Engineer: The target is the transcriptional regulator MntR: MLTSTLEDYLEAIIILTKKNKKARIKDIGQHLKVKNPSVVSAVSTLIENGYARQKRYSHVELTQKGRIAAEQIHQKHKTIAKFLKDILKIDEHTAKKDACKIEHIISPQTYKKILLALEETER

The starting nanobody, numbered sequentially rather than by an antibody scheme, is: QVQLVESGGGLVQPRGSLRLSCAASGFSIRYYLMSWYRQAPGKEREMVSTIIGLDDYTNYSDSVKGRFTISRDNAKNTVYLHMNSLKPEDTAVYYCNAIAGDWNPWGQGTQVTVSS

A model of the two together, with the target as the first chain:
Amino acid sequence: MLTSTLEDYLEAIIILTKKNKKARIKDIGQHLKVKNPSVVSAVSTLIENGYARQKRYSHVELTQKGRIAAEQIHQKHKTIAKFLKDILKIDEHTAKKDACKIEHIISPQTYKKILLALEETER
Amino acid sequence: QVQLVESGGGLVQPRGSLRLSCAASGFSIRYYLMSWYRQAPGKEREMVSTIIGLDDYTNYSDSVKGRFTISRDNAKNTVYLHMNSLKPEDTAVYYCNAIAGDWNPWGQGTQVTVSS
């Protein structure tokens, strides 16, 4: 079962992997502002559910299933943030912060309307 | 109406190259995770490559990494798969896919055959 908390971990892993080629336990903790025992617990759950695997030297890799999930979550976050910033004219910091919360609870119907609104403004 | 139409498949010799196209209508590919999958006879459909719209982030399966390139043209609303150094094991029907919440359209597929 993929919780909103575990979604945050998947997104953190893909962001860190893009930035540093690897996602280490300590870097995940710094990114999410959580302590290492919490990171280890969440990563263990992701591994058990087939989203991640742990490699030598304490870094975490996403499986193909995990990469797909993480890419979708990250795209959703960025899209919602863009909508808040560009359409609703919310400052960038607040838009990113609110998008992080909204992405976990938003219905597919509402998300699709956000996408349509963004597409319309880009004409 | 949302539609994905693949094209560009065909018969090709080993070490050859081929470009597949996926033309999308009814939505802008820019905002969706777009993927190529393939299915060889008697095997499960497997992911080949993905591209995510806002960051142009790409991923590849290990079997195609370094040989295949996914790209897109937002003006033409089309996703491409450039396939180089083709091998007989690349023989499959190739499918384009988009994921948008609960909506998950697939194209009809295009056959790629690499002669043995």

Analyst: All the structures and binding effects discussed here are computed, not measured.

Engineer: Tell me whether R30→G, T50→L and G53→R leave the nanobody binding better or worse.

Analyst: Worse, by prediction. Binder R30 in CDR1 starts with a salt bridge to target E122. In CDR2, T50 hydrogen-bonds to target E71, and G53 grazes target Q75. Glycine and leucine cannot make those polar side-chain bonds, but the variant has no reliable placement, so the cause is uncertain. The starting design remains the current lead.

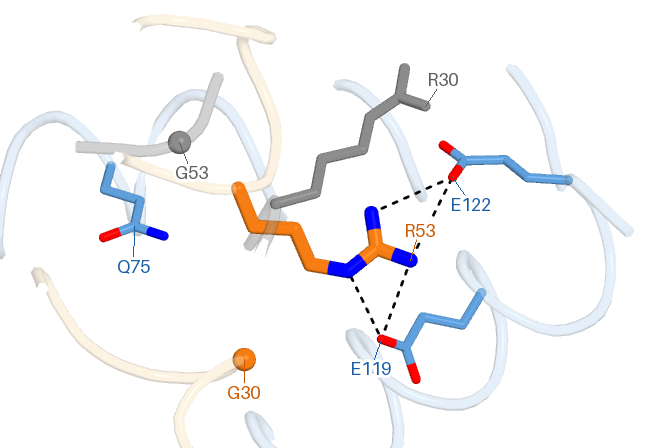
G53→R and R30→G near target Q75, E119 and E122, with old side chains gray, new ones orange and target residues blue. Dashes in these pictures mark polar contacts in a single prediction; the description keeps to bonds found in a majority of the models.

Engineer: Is the variant with Y31→R, Y32→W and N59→R an upgrade or a downgrade?

Analyst: A predicted downgrade. Binder Y31 lies against target L115, L118, E119 and E122, with binder Y32 also on L115, while binder N59 hydrogen-bonds to target E71. Disturbing the aromatic cover over those leucines may hurt, though the new contacts cannot be assigned.

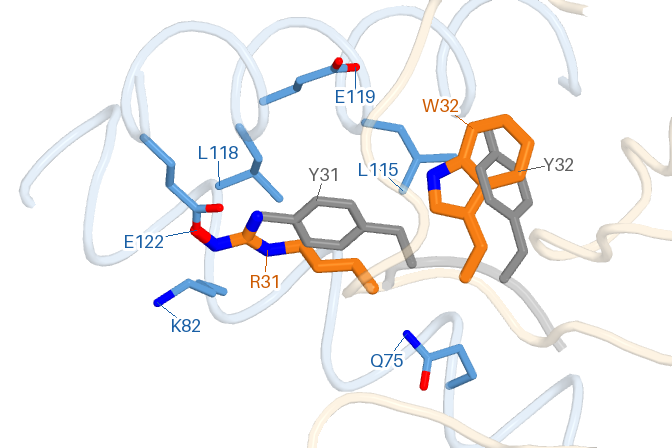
Y31→R and Y32→W near target L115, L118, E119 and E122.

Engineer: Suppose I52→H is introduced alone. What happens to binding?

Analyst: It is expected to improve greatly. In CDR2, I52 merely rests against target E71 and Q75. Histidine hydrogen-bonds to target E71 and K78 and packs against target H74, so a polar ring seems to suit this charged patch better than a hydrocarbon. Elsewhere, binder Y32 gains a hydrogen bond to target E119, and binder Y31 loses its backbone bond to target Q75. This becomes the current lead.

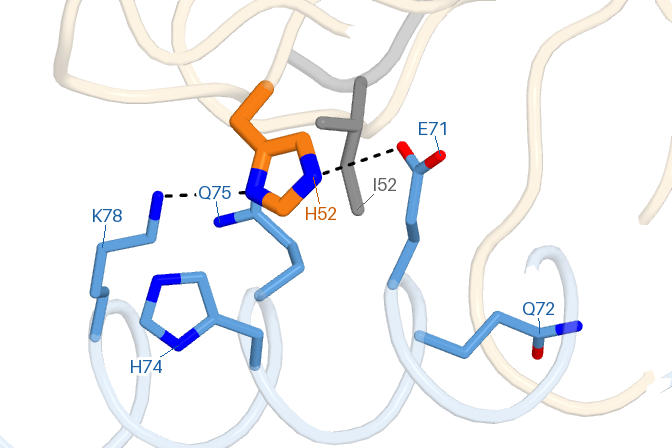
I52→H among target E71, H74, Q75 and K78.

Engineer: With S28→R, L54→E and N59→L, does the nanobody bind MntR better or worse than that lead?

Analyst: Far worse, as modelled. In the lead, binder S28 bonds through its backbone to target E119, binder L54 leans on target K78 and K82, and binder N59 hydrogen-bonds to target E71. No trustworthy arrangement emerges for the variant, and this step cannot separate the substitutions.

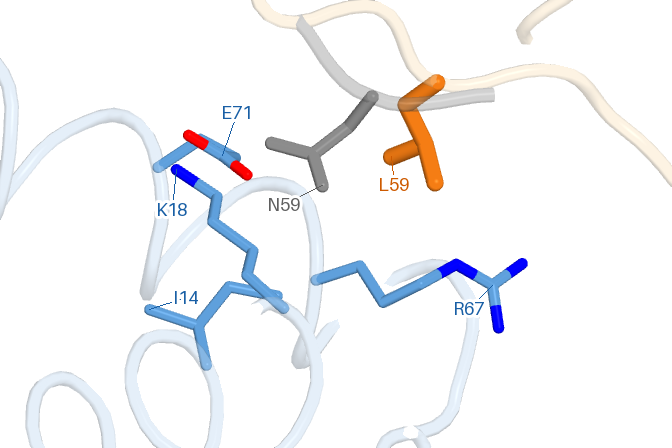
N59→L near target I14, K18, R67 and E71.

Engineer: Are F27→Y, Y31→S and L54→R an upgrade or a downgrade?

Analyst: A computed downgrade. Binder position 27 loses its faint contact with target E119. Serine at 31 only brushes the surface, where tyrosine covers target L118, E119 and E122. Binder R54 forms a salt bridge with target E122 but sits near the like charge of target K82. Lost packing and repulsion could both contribute.

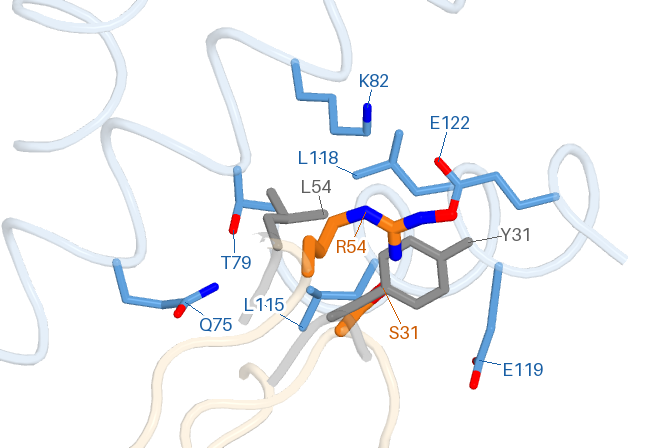
Y31→S and L54→R near target K82, L118, E119 and E122.

Engineer: What happens if D55→L, Y57→H and W103→F go in?

Analyst: Binding is predicted to weaken sharply. Binder L55 still touches target K78 but gives up aspartate's salt bridge to it. Binder H57 stays on target K18 and trades contact with target H74 for a hydrogen bond to E71. In CDR3, F103 fails to keep tryptophan's contact with target K112. The missing salt bridge is a plausible cause, though not an isolated one.

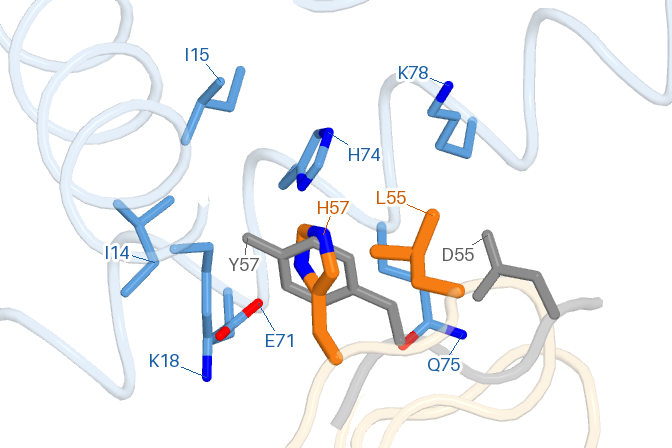
Y57→H and D55→L near target K18, E71, H74 and K78.

Engineer: Tell me whether the variant with only L54→E binds better or worse than the current lead.

Analyst: Worse, in the prediction. Glutamate gains a salt bridge to target K82 but loses leucine's packing against target K78. Hydrogen bonds from binder S28 and Y31 to target E119 and L118 also disappear. An exposed charge pair may be worth less here than nonpolar contact along the lysine stems.

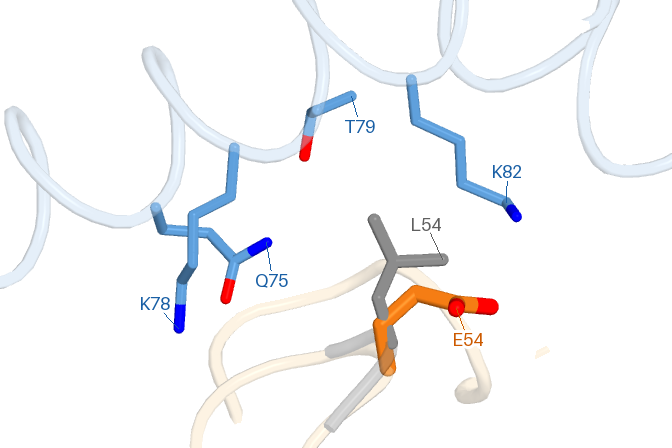
L54→E beside target Q75, K78, T79 and K82.

Engineer: Is combining D55→E, Y57→D and N59→T an upgrade or a downgrade?

Analyst: A large predicted downgrade, with no dependable bound structure. In the lead, this CDR2 stretch pairs D55 with target K78, lays Y57 against target K18 and H74, and bonds N59 to target E71. The substitutions alter reach and replace a broad ring with a small acid, any of which might spoil the fit.

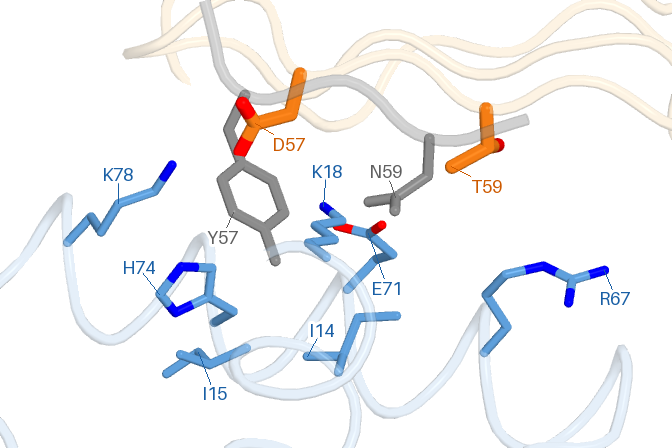
Y57→D and N59→T near target I14, K18, E71 and H74.

Engineer: Suppose the next step is Y32→N. How does binding respond?

Analyst: Little change is expected. Asparagine keeps contact with target L115 but drops tyrosine's hydrogen bonds to target K112 and E119. Meanwhile, binder D102 gains a salt bridge to K112, and the backbone of binder Y31 bonds to target Q75 and T79, perhaps compensating. The current lead keeps Y32.

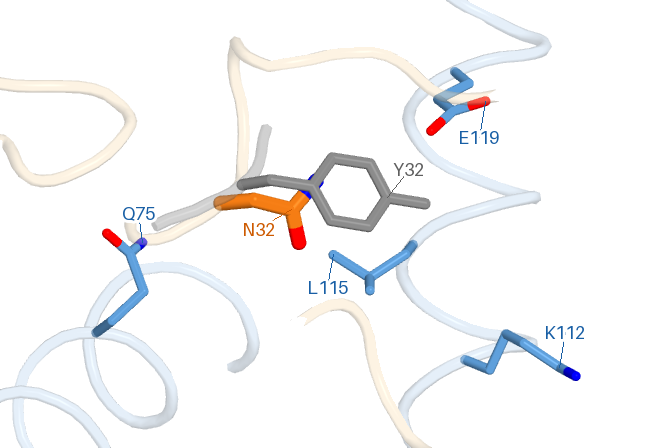
Y32→N near target K112, L115 and E119.

Engineer: Is binding better or worse with Y32→M, D55→S and N59→S?

Analyst: Much worse, as computed. Methionine cannot reproduce tyrosine's hydrogen bonds, serine at 55 has no charge to pair with target K78, and serine at 59 may fall short of target E71. These are inferences, since the variant's position is unresolved. The tolerance of Y32→N points tentatively toward the CDR2 substitutions.

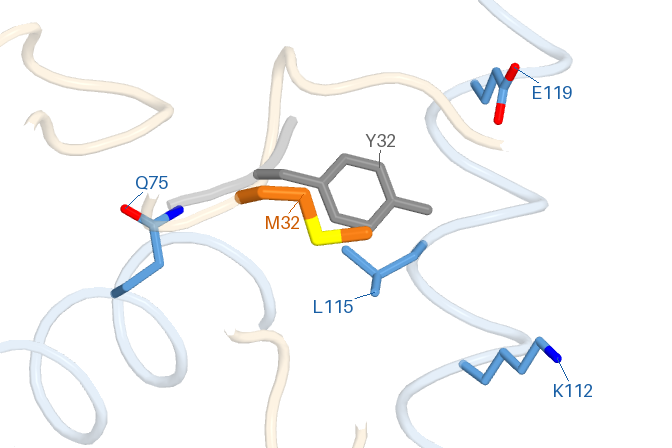
Y32→M near target K112, L115 and E119.

Engineer: Do Y57→M, N59→L and I99→R amount to an upgrade or a downgrade?

Analyst: A predicted upgrade, and the new current lead. Binder M57 preserves packing on target K18 and H74. Binder L59 gives up the hydrogen bond to target E71 but still rests against it and reaches the nonpolar target I14. In CDR3, R99 keeps target Q72 and adds I68. Broader packing may explain the gain. N59→L also appears in an earlier losing combination, so its companions matter.

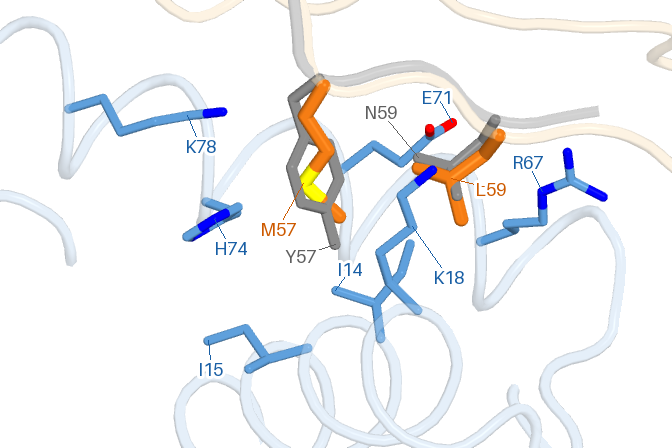
Y57→M and N59→L near target I14, K18, E71 and H74.

Engineer: What would L33→N, M57→K and R99→W do to that lead?

Analyst: They are expected to weaken binding severely, and no credible complex emerges. Binder L33 normally lies across target E71, Q72 and Q75, packing that asparagine may not sustain. Lysine at 57 would bring positive charge toward target K18, and tryptophan at 99 might crowd target I68 and Q72.

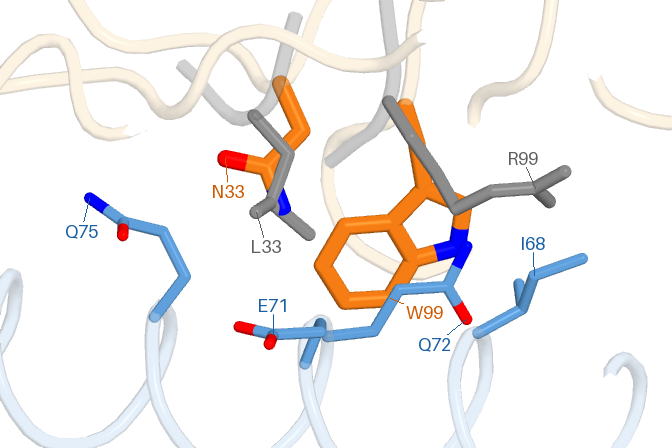
L33→N and R99→W near target I68, E71, Q72 and Q75.

Engineer: Tell me whether S28→R, Y32→L and W103→I leave the nanobody binding the target better or worse.

Analyst: Better, by prediction, and all are carried forward. Binder R28 retains the backbone bond to target E119. Binder L32 stays on target L115, a natural nonpolar match, although tyrosine's hydrogen bond to E119 goes. Binder I103 keeps contact with target K112, and binder Y31 picks up target K82 while losing a bond to the target backbone at L118. These modest shifts do not clearly explain the gain.

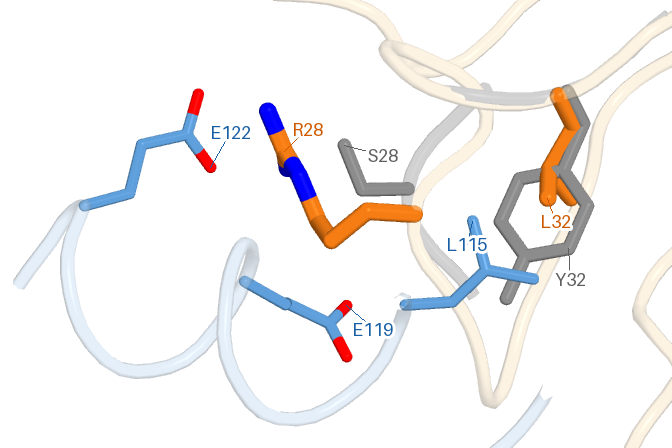
Y32→L and S28→R near target L115, E119 and E122.

Engineer: Is the variant with R28→T, H52→F and R99→V an upgrade or a downgrade?

Analyst: A steep modelled downgrade, without a reliable binding geometry. Phenylalanine keeps a ring at 52 but lacks the nitrogens that bond to target E71 and K78. That fits the benefit of I52→H, although the substitutions facing target E119 and Q72 may share responsibility.

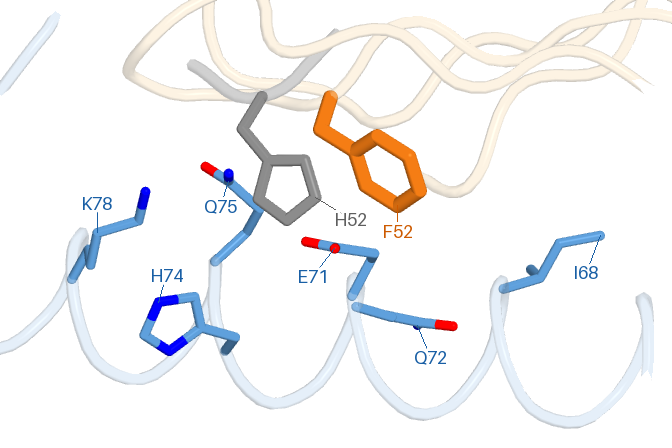
H52→F among target E71, H74, Q75 and K78.

Engineer: Suppose D55→Y, L59→R and G101→Q are introduced. What happens?

Analyst: Predicted binding falls a long way, and the placement becomes uncertain. Tyrosine removes the charge that pairs with target K78, and arginine puts a charge where leucine meets target I14. Glutamine adds bulk where binder G101 skims target P108, Y111 and L115. Any of these could be costly.

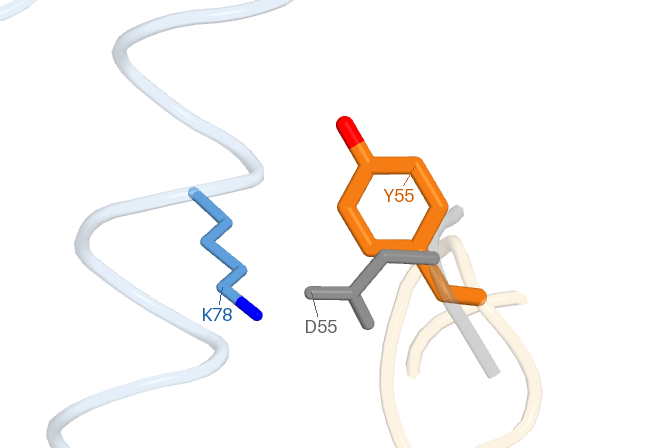
D55→Y beside target K78.

Engineer: Does the Y31→H variant bind better or worse than the current lead?

Analyst: Neither; computed binding looks about equal. Histidine keeps the packing against target L118 and E122, loses target K82 and adds a hydrogen bond to E122. Another ring apparently serves here, but the lead retains Y31.

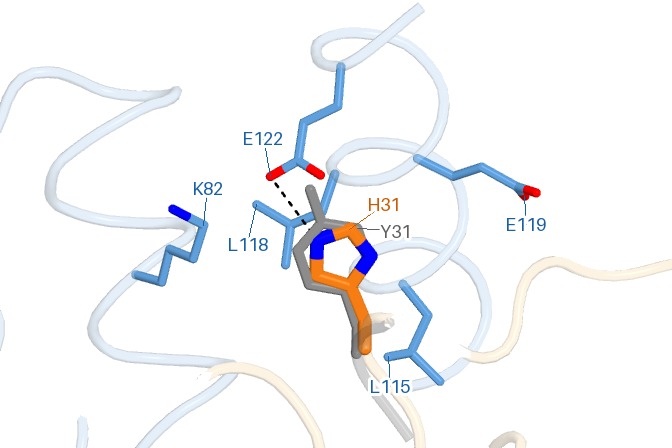
Y31→H near target K82, L118 and E122.

Engineer: Are F27→M, D55→S and L59→F an upgrade or a downgrade?

Analyst: A major predicted downgrade. Binder M27 gains packing on target L115 and E119, and binder R28 gains a salt bridge to E119. However, serine at 55 loses the salt bridge to target K78, and phenylalanine at 59 contacts target R67 instead of I14 and E71. Binder T50 also loses its hydrogen bond to E71. The CDR2 losses seem to outweigh the CDR1 additions.

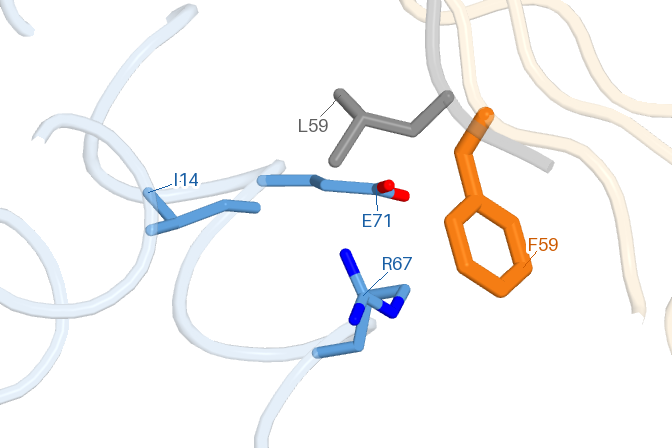
L59→F near target I14, R67 and E71.

Engineer: Which design comes out best overall?

Analyst: The one carrying S28→R, Y32→L, I52→H, Y57→M, N59→L, I99→R and W103→I. It has a confidently modelled interface and is predicted to bind far better than the start. Its sequence is: QVQLVESGGGLVQPRGSLRLSCAASGFRIRYLLMSWYRQAPGKEREMVSTIHGLDDMTLYSDSVKGRFTISRDNAKNTVYLHMNSLKPEDTAVYYCNARAGDINPWGQGTQVTVSS

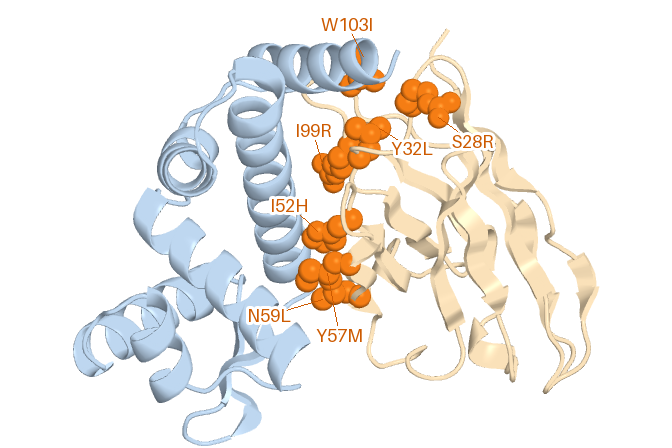
The whole final complex, with the target pale blue, the binder pale orange and side chains that differ from the start as orange spheres.

Engineer: What does this target want from a binder?

Analyst: The predictions most clearly favor histidine at binder position 52, hydrogen-bonding to target E71 and K78. Nearby, they favor leucine over glutamate at 54, against target K78 and K82, and aspartate at 55 to pair with K78. Every variant replacing D55 fares far worse, though each carries other substitutions too.

Around that center, the predictions favor packing: binder M57 on target K18 and H74, binder L59 on target I14, and binder L33 and R99 on target Q72, all supported only by grouped substitutions. Binder position 31 suits a tyrosine or histidine ring over target L118 and E122, while 32 accepts tyrosine, asparagine or leucine against target L115.

They argue against removing the polar partners that binder positions 52 and 55 offer target E71 and K78, shrinking the binder's ring at 31 to a small side chain, or putting a charge at 54. A new salt bridge does not reliably improve predicted binding when existing packing is lost with it.